The target is a DUF3568 family protein from Planctomycetota.

Target sequence: MKTRIIWAALLSTVALAPLGCKTTIVDPVSQSRATYRMGKLTAEEPREIDAVYTASEQAMSELGLKVVQRTKDALQAELVARDAQDKKVSVKLLSITKDTTRVTIDISPVEKAQRIHSAIRDNLGL

Starting binder, a minibinder of 65 residues: SNFIPTPSFERRFERALELHRRFTEGGDEEAEDQTWDLIAELSSEGPGADAVIRERFYAAVEAAQ

Modelled complex:
């Protein structure tokens, strides 16, 4: 298990190769993986959903995104925000286990999604 | 406070577990919408429903592993 993560960490610099449009991004320090497809960045974080929700709300505020809709229930949450150009941004959270949350960030281009994702991880101490 | 699940709640909760698994494991986007709707319905059935849903869901996930 840990050996595969070390291999993935060595491949993080390959992200600018032919897979730059729809690729897996591996952060060697955090051991996090994300995929980006069809305008959506998806990652699983080793934190429970309430913590990820708080971190996501904080990340959106820090990046100047105006949250306009919040929904949250037992296993799921969504934050919808608008950027300065009134463009919609969605962060959806899904509880996979008590300690693992799936994060989906719906924004283009991938660099914007990565910025939001990084801010969320920073707020989780990852 | 003291939420007591009915048999109907239990049956709908089992369906919600299946939908959640299909979405999270299989990428079934229709199941995602159905999961959102069903969990929201169950969560709104009284104070404490959220806690019961989480307890049951996490127990089911752990038992499957």
């Amino acid at each position: 298990m840990k050996t595969r993560i070390i291999w993935a960490a060595l491949l993080s610099t390959v992200a600018l190769a032919p897979l730059g449009c729809k690729t897996t991004i591996v952060d060697p320090v955090s051991q996090s993986r994300a995929t980006y497809r069809m305008g959506k960045l998806t990652a699983e974080e080793p934190r429970e959903i309430d913590a990820v929700y708080t971190a996501s709300e904080q990340a959106m505020s820090e990046l100047g995104l105006k949250v306009v809709q919040r929904t949250k229930d037992a296993l799921q949450a969504e934050l919808v925000a608008r950027d300065a150009q009134d463009k919609k941004v969605s962060v959806k959270l899904l509880s996979i286990t008590k300690d693992t949350t799936r994060v989906t960030i719906d924004i283009s281009p991938v660099e914007k999604a990565q910025r939001i994702h990084s801010a969320i991880r920073d707020n989780l101490g990852l | 406070s003291n939420f007591i699940p009915t048999p109907s709640f239990e049956r709908r909760f089992e369906r919600a577990l299946e939908l959640h698994r299909r979405f999270t494991e299989g990428g079934d986007e229709e199941a995602e919408d159905q999961t959102w709707d069903l969990i929201a319905e169950l969560s709104s059935e009284g104070p404490g429903a959220d806690a019961v849903i989480r307890e049951r869901f996490y127990a089911a996930v752990e038992a499957a592993q």

Everything here is a computational estimate, the structures as well as every gain, loss or absence of change in binding; nothing has been measured.

Before I put Y58→F on the order sheet, tell me: is it predicted to hurt binding to the target? Yes, predicted binding suffers, and the starting design stays the current lead. Y58 sits on the binder's helix 3, where its ring lies against the target's L75, T97 and K98 and its side chain hydrogen-bonds to the target's S95. F58 keeps all three of those neighbours and also rests on S95, but without a hydroxyl it can't make the hydrogen bond. That missing polar contact is the likeliest reason for the loss.

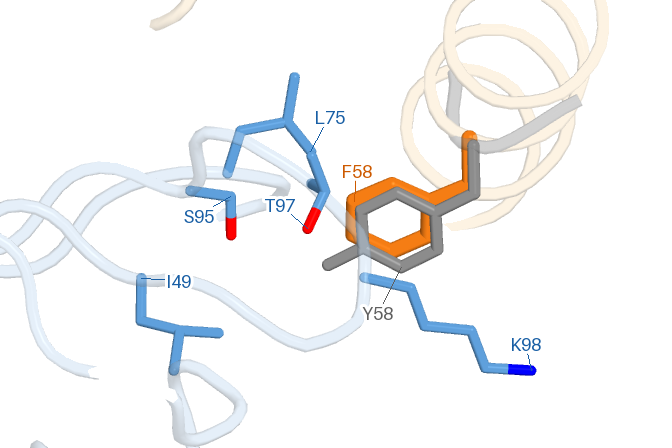
Close-up of Y58→F, with the old side chain in gray, the new one in orange and the target's I49, L75, S95, T97 and K98 in blue. Only one of the repeated predictions is pictured each time, with dashes for its possible hydrogen bonds; a bond that most other predictions lack is treated as absent in the text.

What's the verdict on R54→Y? Unfavourable, with much weaker predicted binding; the lead doesn't change. R54, on helix 3, forms a salt bridge with the target's D50 (not the binder residue of the same number), hydrogen-bonds to the backbone of the target's A74 and lies against that alanine. It also sits near K72, a like charge. The model finds no dependable way to dock the tyrosine variant, so its new contacts can't be read. Tyrosine carries no positive charge to pair with D50, which may be part of the problem in this design.

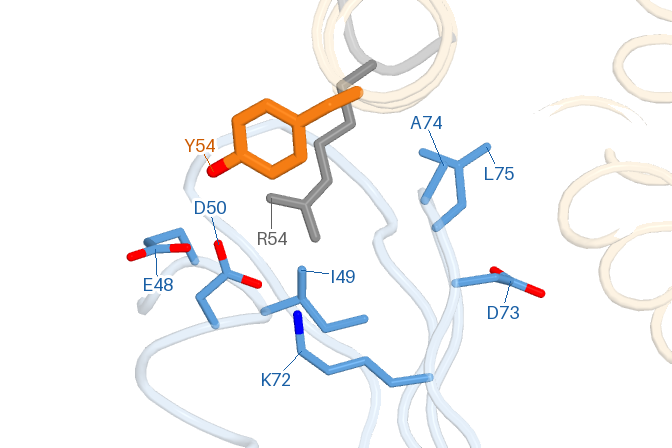
Close-up of R54→Y, the variant laid onto the earlier design's pose, with the target's E48, I49, D50, K72, D73, A74 and L75.

Does the E32→A variant enhance predicted binding of the binder to the target? No, it is predicted to reduce it, and the current lead holds. E32 is on helix 2 and has no lasting contact with the target, either as glutamate or as alanine. The changes appear on helix 1 instead: H20 loses its packing on the target's L94 and its hydrogen bond to the backbone of S95, and F23 loses its packing on L94. Why a swap at position 32 should disturb them isn't clear from the contacts.

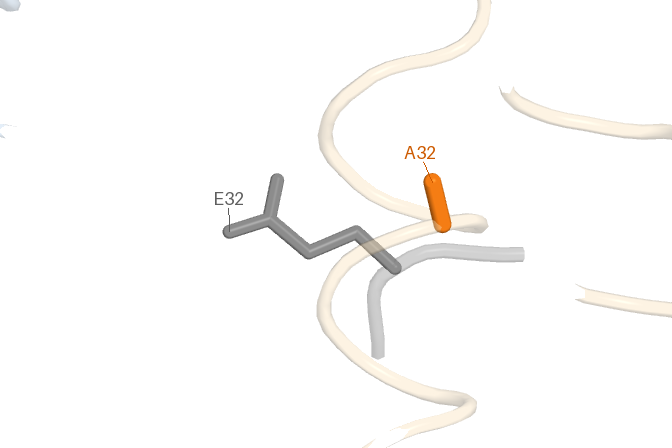
Close-up of E32→A, the old binder laid onto the new pose, with no target residue near enough to be drawn.

Characterise the effect of F57→V + Y58→T on binding to the target. Unfavourable: predicted binding falls sharply, and the lead is kept. These neighbours on helix 3 cover the middle of the site. F57 packs on the target's L75, S95 and I96, while Y58 covers L75, T97 and K98 and hydrogen-bonds to S95. Both swaps replace a large aromatic ring with a small side chain, so lost contact area is a reasonable inference. No reliable docked arrangement emerges to confirm it, and the two effects can't be separated.

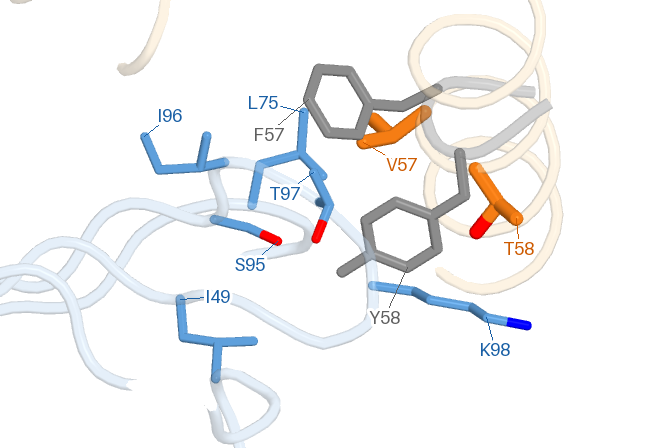
Close-up of F57→V and Y58→T, the variant laid onto the earlier design's pose, with the target's I49, L75, S95, I96, T97 and K98.

Is the I39→V + R54→K + Y58→K variant worse at binding the target than the current lead? Yes, by a wide margin in the predictions, so the lead remains. I39 on helix 2 packs on the target's L75; R54 pairs with D50 and touches A74; Y58 spans L75, T97 and K98 and bonds to S95. The variant has no trustworthy pose. One plausible contributor is K58, which would bring a positive charge towards the target's own K98 while removing the aromatic ring, but three swaps made together can't be ranked.

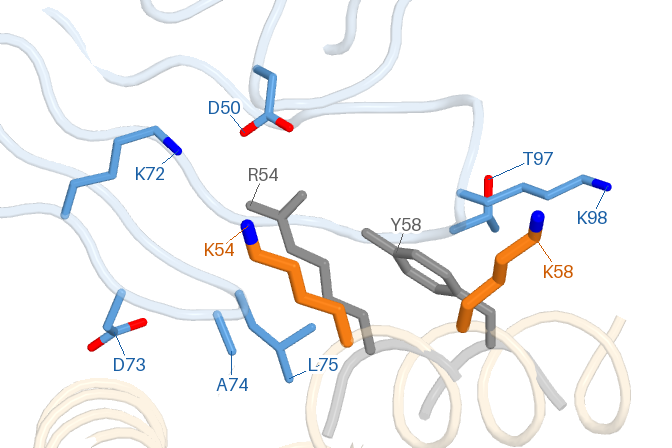
Close-up of R54→K and Y58→K, the variant laid onto the earlier design's pose, with the target's D50, K72, D73, A74, L75, T97 and K98.

Before I put S43→N + Y58→F on the order sheet, tell me: is it predicted to hurt binding to the target? Yes, badly, and the lead is unchanged. S43, on helix 2, only grazes the target's D73 and A74, whereas Y58 is the well-anchored residue that hydrogen-bonds to S95. Y58→F was already predicted to be harmful alone, so losing that hydroxyl probably contributes here too. The drop is larger this time, but with no settled pose, the part played by N43 stays unknown.

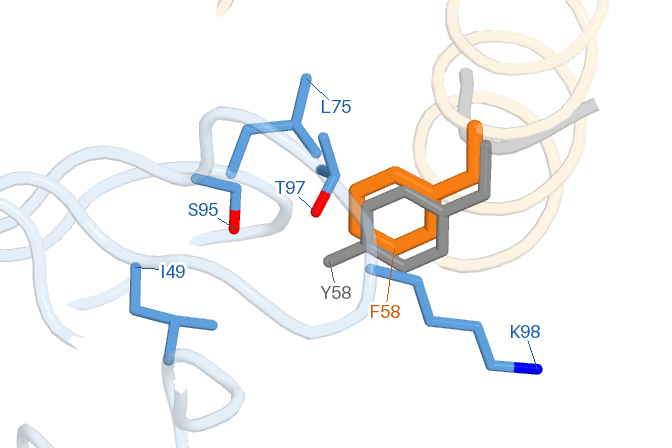
Close-up of Y58→F from the paired swap, with the target's I49, L75, S95, T97 and K98.

What's the verdict on R54→K? Unfavourable, with weaker predicted binding; the current lead stands. This swap on helix 3 keeps the positive charge. K54 still forms the salt bridge with the target's D50, still packs on A74 and still has K72 nearby. What disappears is the hydrogen bond from the arginine side chain to the backbone of A74. That loss is the likely reason, since the other listed contacts survive.

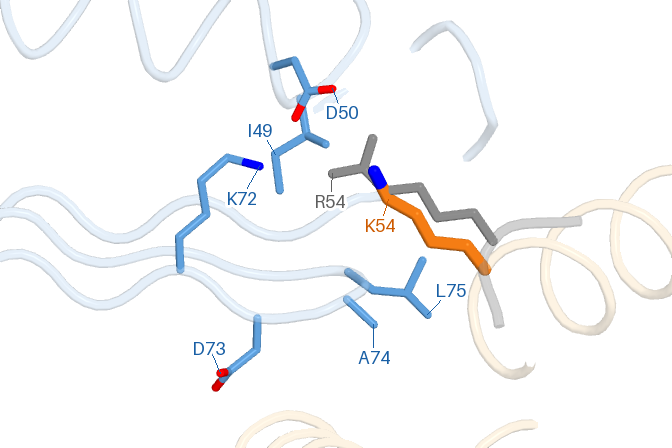
Close-up of R54→K, with the target's I49, D50, K72, D73, A74 and L75.

Does the W36→M + R54→I + F57→A variant enhance predicted binding of the binder to the target? No, it is predicted to reduce it greatly, and the lead stays put. W36 on helix 2 packs on the target's Q76 and A77. On helix 3, R54 holds D50 and A74, and F57 packs on L75, S95 and I96. The trial removes two aromatic rings and one charge at once, so a broad loss of contact is the simplest inference. Without a believable pose, no single swap can be blamed.

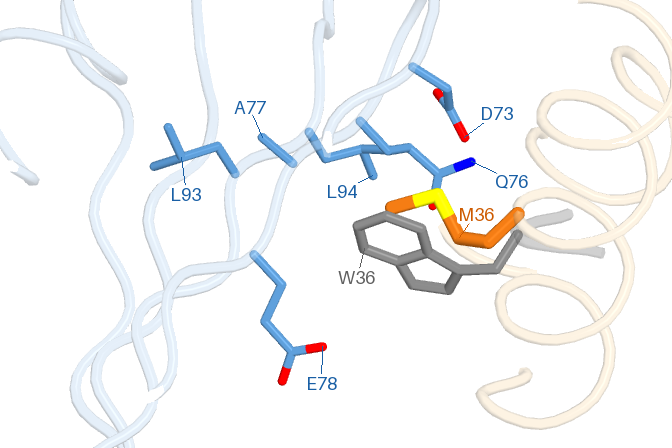
Close-up of W36→M, the variant laid onto the earlier design's pose, with the target's D73, Q76, A77, E78, L93 and L94.

Characterise the effect of D50→N + Y58→F on binding to the target. Unfavourable: predicted binding drops steeply, and the current lead continues. The binder's D50, on helix 3, packs on the target's A74; Y58, further along the same helix, bonds to S95 and covers L75, T97 and K98. Phenylalanine again lacks the hydroxyl needed for the S95 bond, which fits its predicted cost when tried alone. The docking is too uncertain to show what N50 does.

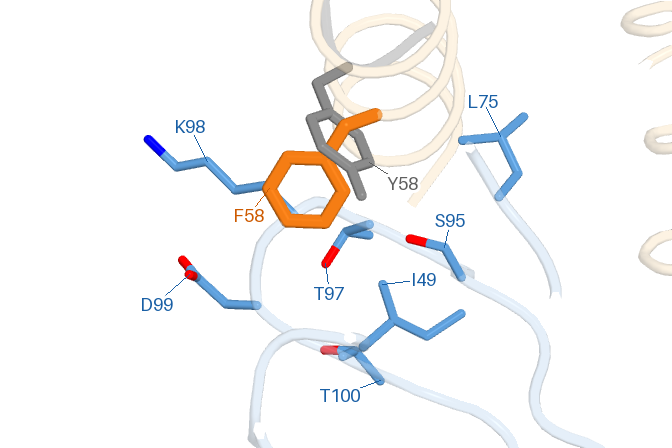
Close-up of Y58→F from the pair with D50→N, the variant laid onto the earlier design's pose, with the target's I49, L75, S95, T97, K98, D99 and T100.

Is the F23→L + R54→P + V61→L variant worse at binding the target than the current lead? Yes, far worse as predicted, so nothing is carried forward. F23 on helix 1 packs on the target's L94, R54 on helix 3 reaches D50 and A74, and V61 near the end of helix 3 packs on T97. Proline generally fits poorly inside a helix, so P54 may disturb the shape of helix 3 as well as removing a charge. The model gives no firm pose, leaving the shares of the three swaps unresolved.

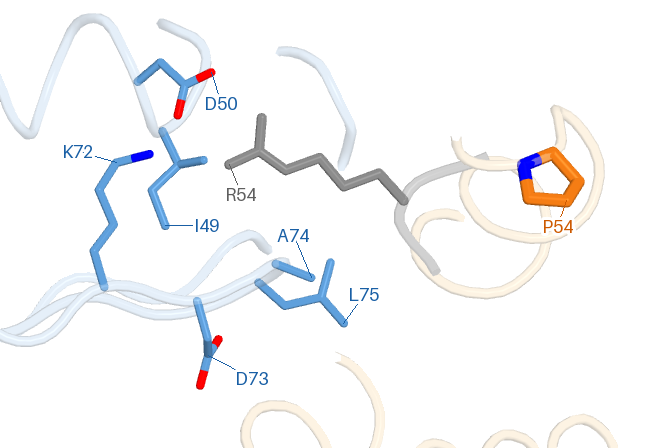
Close-up of R54→P, the variant laid onto the earlier design's pose, with the target's I49, D50, K72, D73, A74 and L75.

Before I put R54→H + Y58→I on the order sheet, tell me: is it predicted to hurt binding to the target? Yes, severely, and the lead is retained. Both residues are on helix 3: R54 pairs with the target's D50 and bonds to the backbone of A74, while Y58 bonds to S95 and packs on L75, T97 and K98. Isoleucine is greasy but has neither ring nor hydroxyl, so it can't replace tyrosine's mixed contact. That probably matters, though H54 changes too and the docked position is unclear.

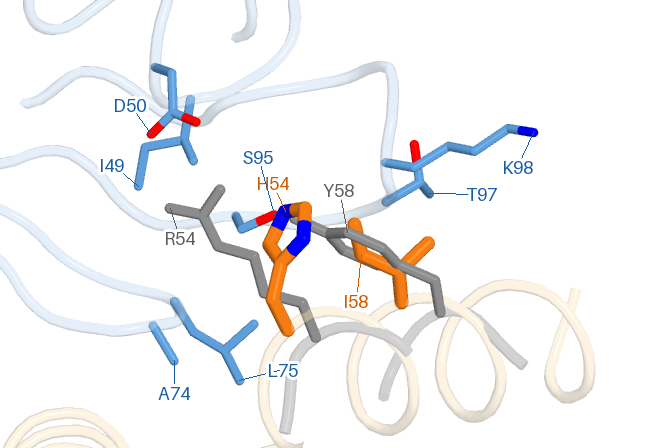
Close-up of R54→H and Y58→I, the variant laid onto the earlier design's pose, with the target's I49, D50, A74, L75, S95, T97 and K98.

What's the verdict on I53→V + R54→F? Unfavourable, with much weaker predicted binding; the lead is still the starting design. I53 packs on the target's A74 and L75, next to R54 with its salt bridge to D50 and its bond to the backbone of A74. Valine is only slightly smaller than isoleucine, whereas phenylalanine discards the charge altogether. The second change looks the more disruptive in this design, but that is a guess: no clear pose is predicted and neither swap is isolated.

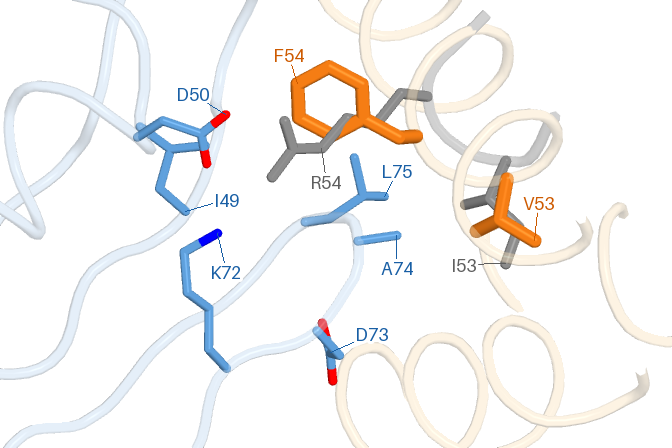
Close-up of I53→V and R54→F, the variant laid onto the earlier design's pose, with the target's I49, D50, K72, D73, A74 and L75.

Does the T35→N + S43→N + D50→N variant enhance predicted binding of the binder to the target? Yes, it is predicted to improve it, and this triple swap becomes the current lead. On helix 2, N35 stays at the margin, near the target's Q76 and now L94, while N43 turns a glancing contact into packing on D73. On helix 3, N50 keeps its place against A74. H20 loses its contacts with L94 and the backbone of S95, so the gain isn't free. Replacing the binder's acidic D50 with a neutral residue may ease repulsion near the target's acidic D73, but the three swaps share the credit.

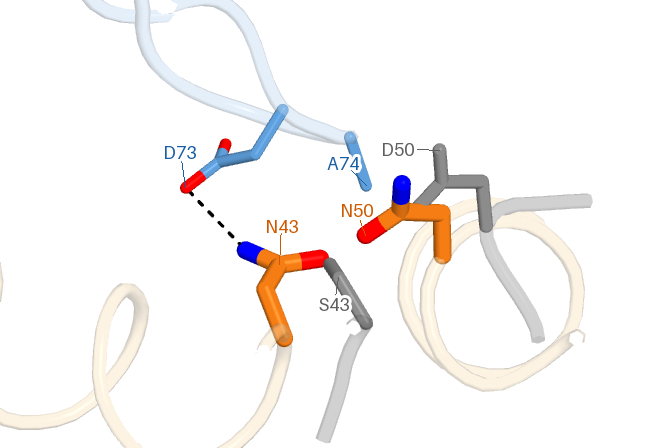
Close-up of S43→N and D50→N, with the target's D73 and A74.

Characterise the effect of I39→G + F57→Y + Y58→A on binding to the target. Unfavourable: predicted binding collapses, and the asparagine-bearing lead stays. In that lead, I39 on helix 2 packs on the target's L75 and Q76, F57 on helix 3 packs on L75, and Y58 covers L75, S95, T97 and K98 while bonding to S95. Glycine and alanine remove most of two contacting side chains, a likely source of trouble. Y57 keeps an aromatic ring, but its own effect is hidden by the other swaps and by the unreliable pose.

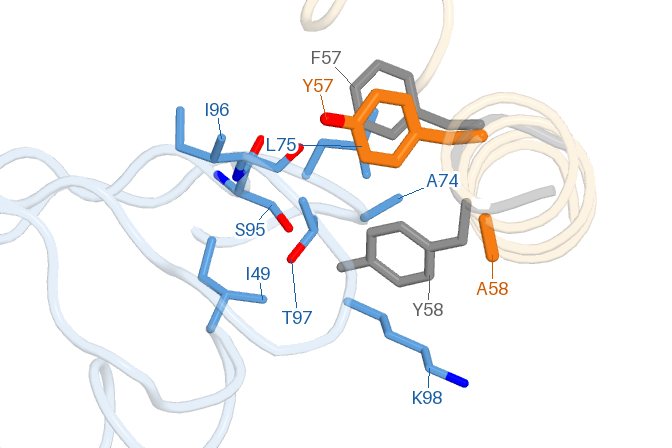
Close-up of F57→Y and Y58→A, the variant laid onto the earlier design's pose, with the target's I49, A74, L75, S95, I96, T97 and K98.

Is the E32→V variant worse at binding the target than the current lead? No, it is predicted to be better, and V32 joins the lead. In this background E32, on helix 2, forms a salt bridge with the target's R102. V32 gives that up and only brushes L94 and R102. Meanwhile E29, also on helix 2, moves its salt bridge from the target's R37 to R102, and W36 gains packing on L93. The charge on R102 is therefore still answered, which may be why losing E32 is affordable here.

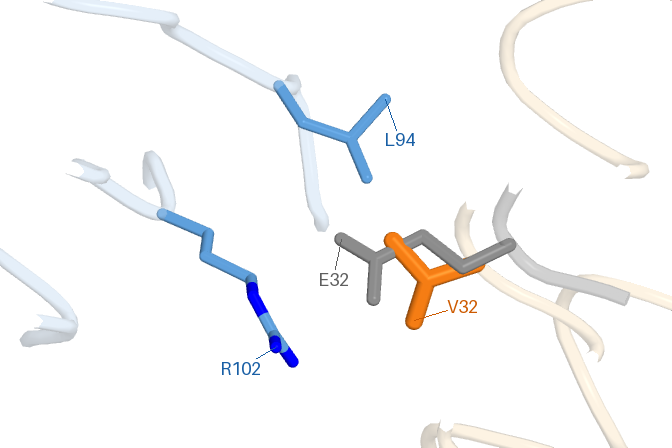
Close-up of E32→V, with the target's L94 and R102.

Before I put E29→Y + R54→E on the order sheet, tell me: is it predicted to hurt binding to the target? No, it's essentially neutral, so the lead isn't replaced. Y29 on helix 2 exchanges the salt bridge with R102 for packing on the target's R37. E54 on helix 3 still touches A74 but loses both the D50 salt bridge and the bond to A74's backbone. Elsewhere, W36 gains packing on E78, the backbone of the binder's A40 hydrogen-bonds to Q76, and N43's side chain bonds to the backbone of A74. These gains may offset the losses.

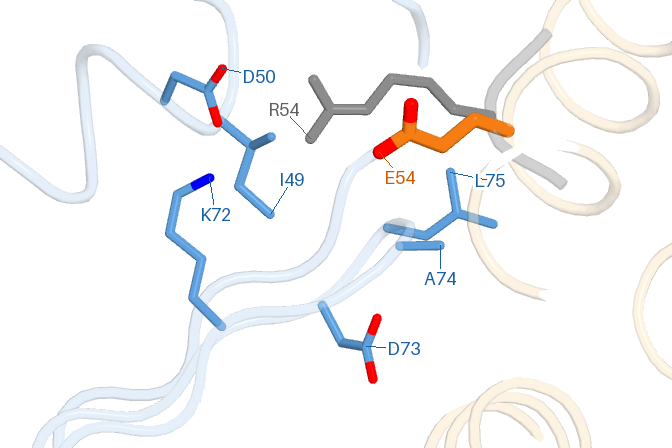
Close-up of R54→E, with the target's I49, D50, K72, D73, A74 and L75.

What's the verdict on F23→P + I39→L + V61→Q? Unfavourable, with far weaker predicted binding; the lead stays with V32. On helix 1, P23 loses F23's packing on the target's L94 and I96 and finds no stable replacement. L39 on helix 2 keeps I39's contacts with L75 and Q76. Q61 on helix 3 trades packing on T97 for a hydrogen bond to the backbone of I96. H20 and E29 also change partners, and W36 loses L93. The missing aromatic ring at 23 is the most obvious deficit, though not an isolated one.

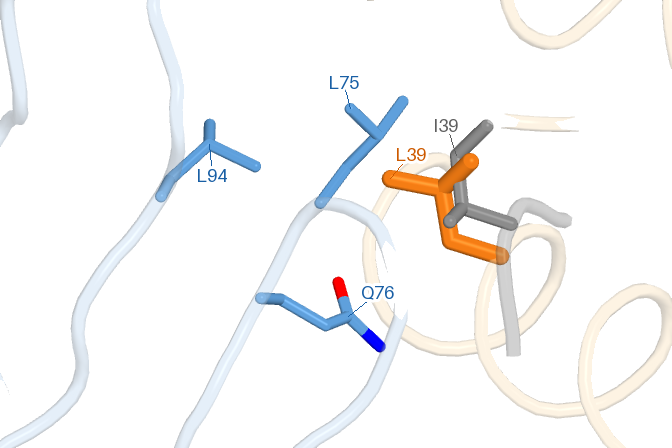
Close-up of I39→L, with the target's L75, Q76 and L94.

Does the A16→L + R54→Y variant enhance predicted binding of the binder to the target? Yes, it is predicted to improve it, and the pair enters the current lead. L16 on helix 1 doesn't touch the target, and neither did A16. Y54 on helix 3 gives up the D50 salt bridge and the bond to A74's backbone, yet still packs on A74. V32 now packs on R102, A40's backbone bonds to Q76, and N43 bonds to A74's backbone, while W36 loses A77. R54→Y alone looked very poor in the starting design, so its value seems to depend on the surrounding residues; how much L16 contributes is unknown.

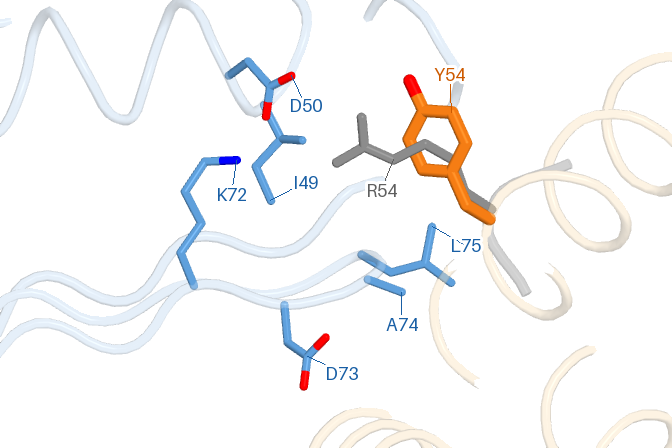
Close-up of R54→Y from the pair with A16→L, with the target's I49, D50, K72, D73, A74 and L75.

Characterise the effect of N35→F + N43→S on binding to the target. Unfavourable: predicted binding falls heavily, and the lead is unchanged. Both positions are on helix 2. F35 gains real packing on the target's L94, but S43 keeps only a faint touch on D73, losing N43's packing on A74 and its bond to that residue's backbone. The backbone bonds from W36 and A40 to Q76 vanish, as does N50's bond to D73. Serine's shorter side chain may explain the local loss at 43; the wider disruption can't be assigned to either swap.

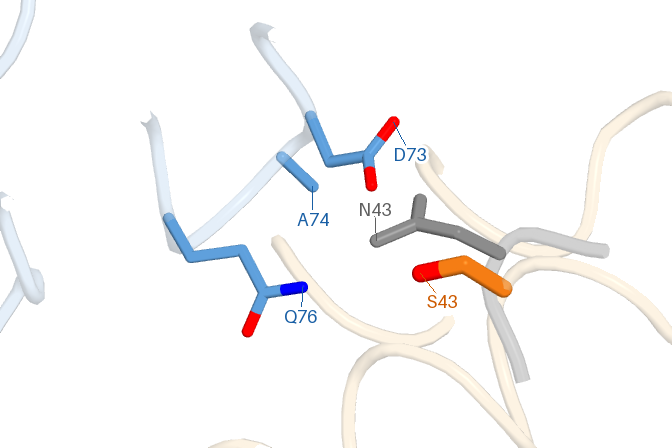
Close-up of N43→S, with the target's D73, A74 and Q76.

The best design overall is therefore the one carrying A16→L, E32→V, T35→N, S43→N, D50→N and R54→Y, predicted to bind far better than the starting design.

Final binder: SNFIPTPSFERRFERLLELHRRFTEGGDEEAVDQNWDLIAELNSEGPGANAVIYERFYAAVEAAQ

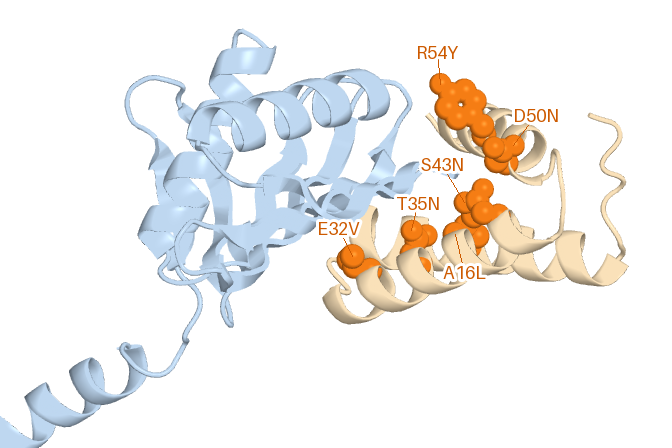
The whole final complex, with the target in pale blue, the binder in pale orange and the side chains that differ from the start as orange spheres.

So what does this target want from a binder? The predictions favor a greasy, largely aromatic surface with polar groups placed at its edges. Position 58 is the clearest case: keep tyrosine, whose ring covers L75, T97 and K98 while its side chain bonds to S95. Phenylalanine alone is predicted to be worse, and every other replacement there came in a combination that did badly.

Around it, F23 on L94 and I96, W36 on Q76 and its neighbours, I39 on L75 and Q76, I53 on A74 and L75, F57 on L75 and I96, and V61 on T97 form the rest of the packing surface. Keeping large hydrophobic side chains at these positions is the cautious choice, since every trial that altered one did far worse. None was tested alone, however, and I39→L at least preserved its contacts.

Near D73 and A74, the predictions favor asparagine at 43 and 50, where the final model shows hydrogen bonds to A74's backbone and to D73. That support comes from combined swaps. At R102, an acidic residue at 29 can supply the salt bridge while valine occupies 32, although E29→Y with R54→E came out neutral. Alanine at 32 was predicted to hurt the starting design.

Position 54 depends on its setting. Arginine suits the original interface better than lysine or tyrosine, yet tyrosine belongs to the best design, alongside L16. Avoid carrying a verdict at 54 from one background to another, and avoid stripping rings from the central surface or placing a positive charge beside K98.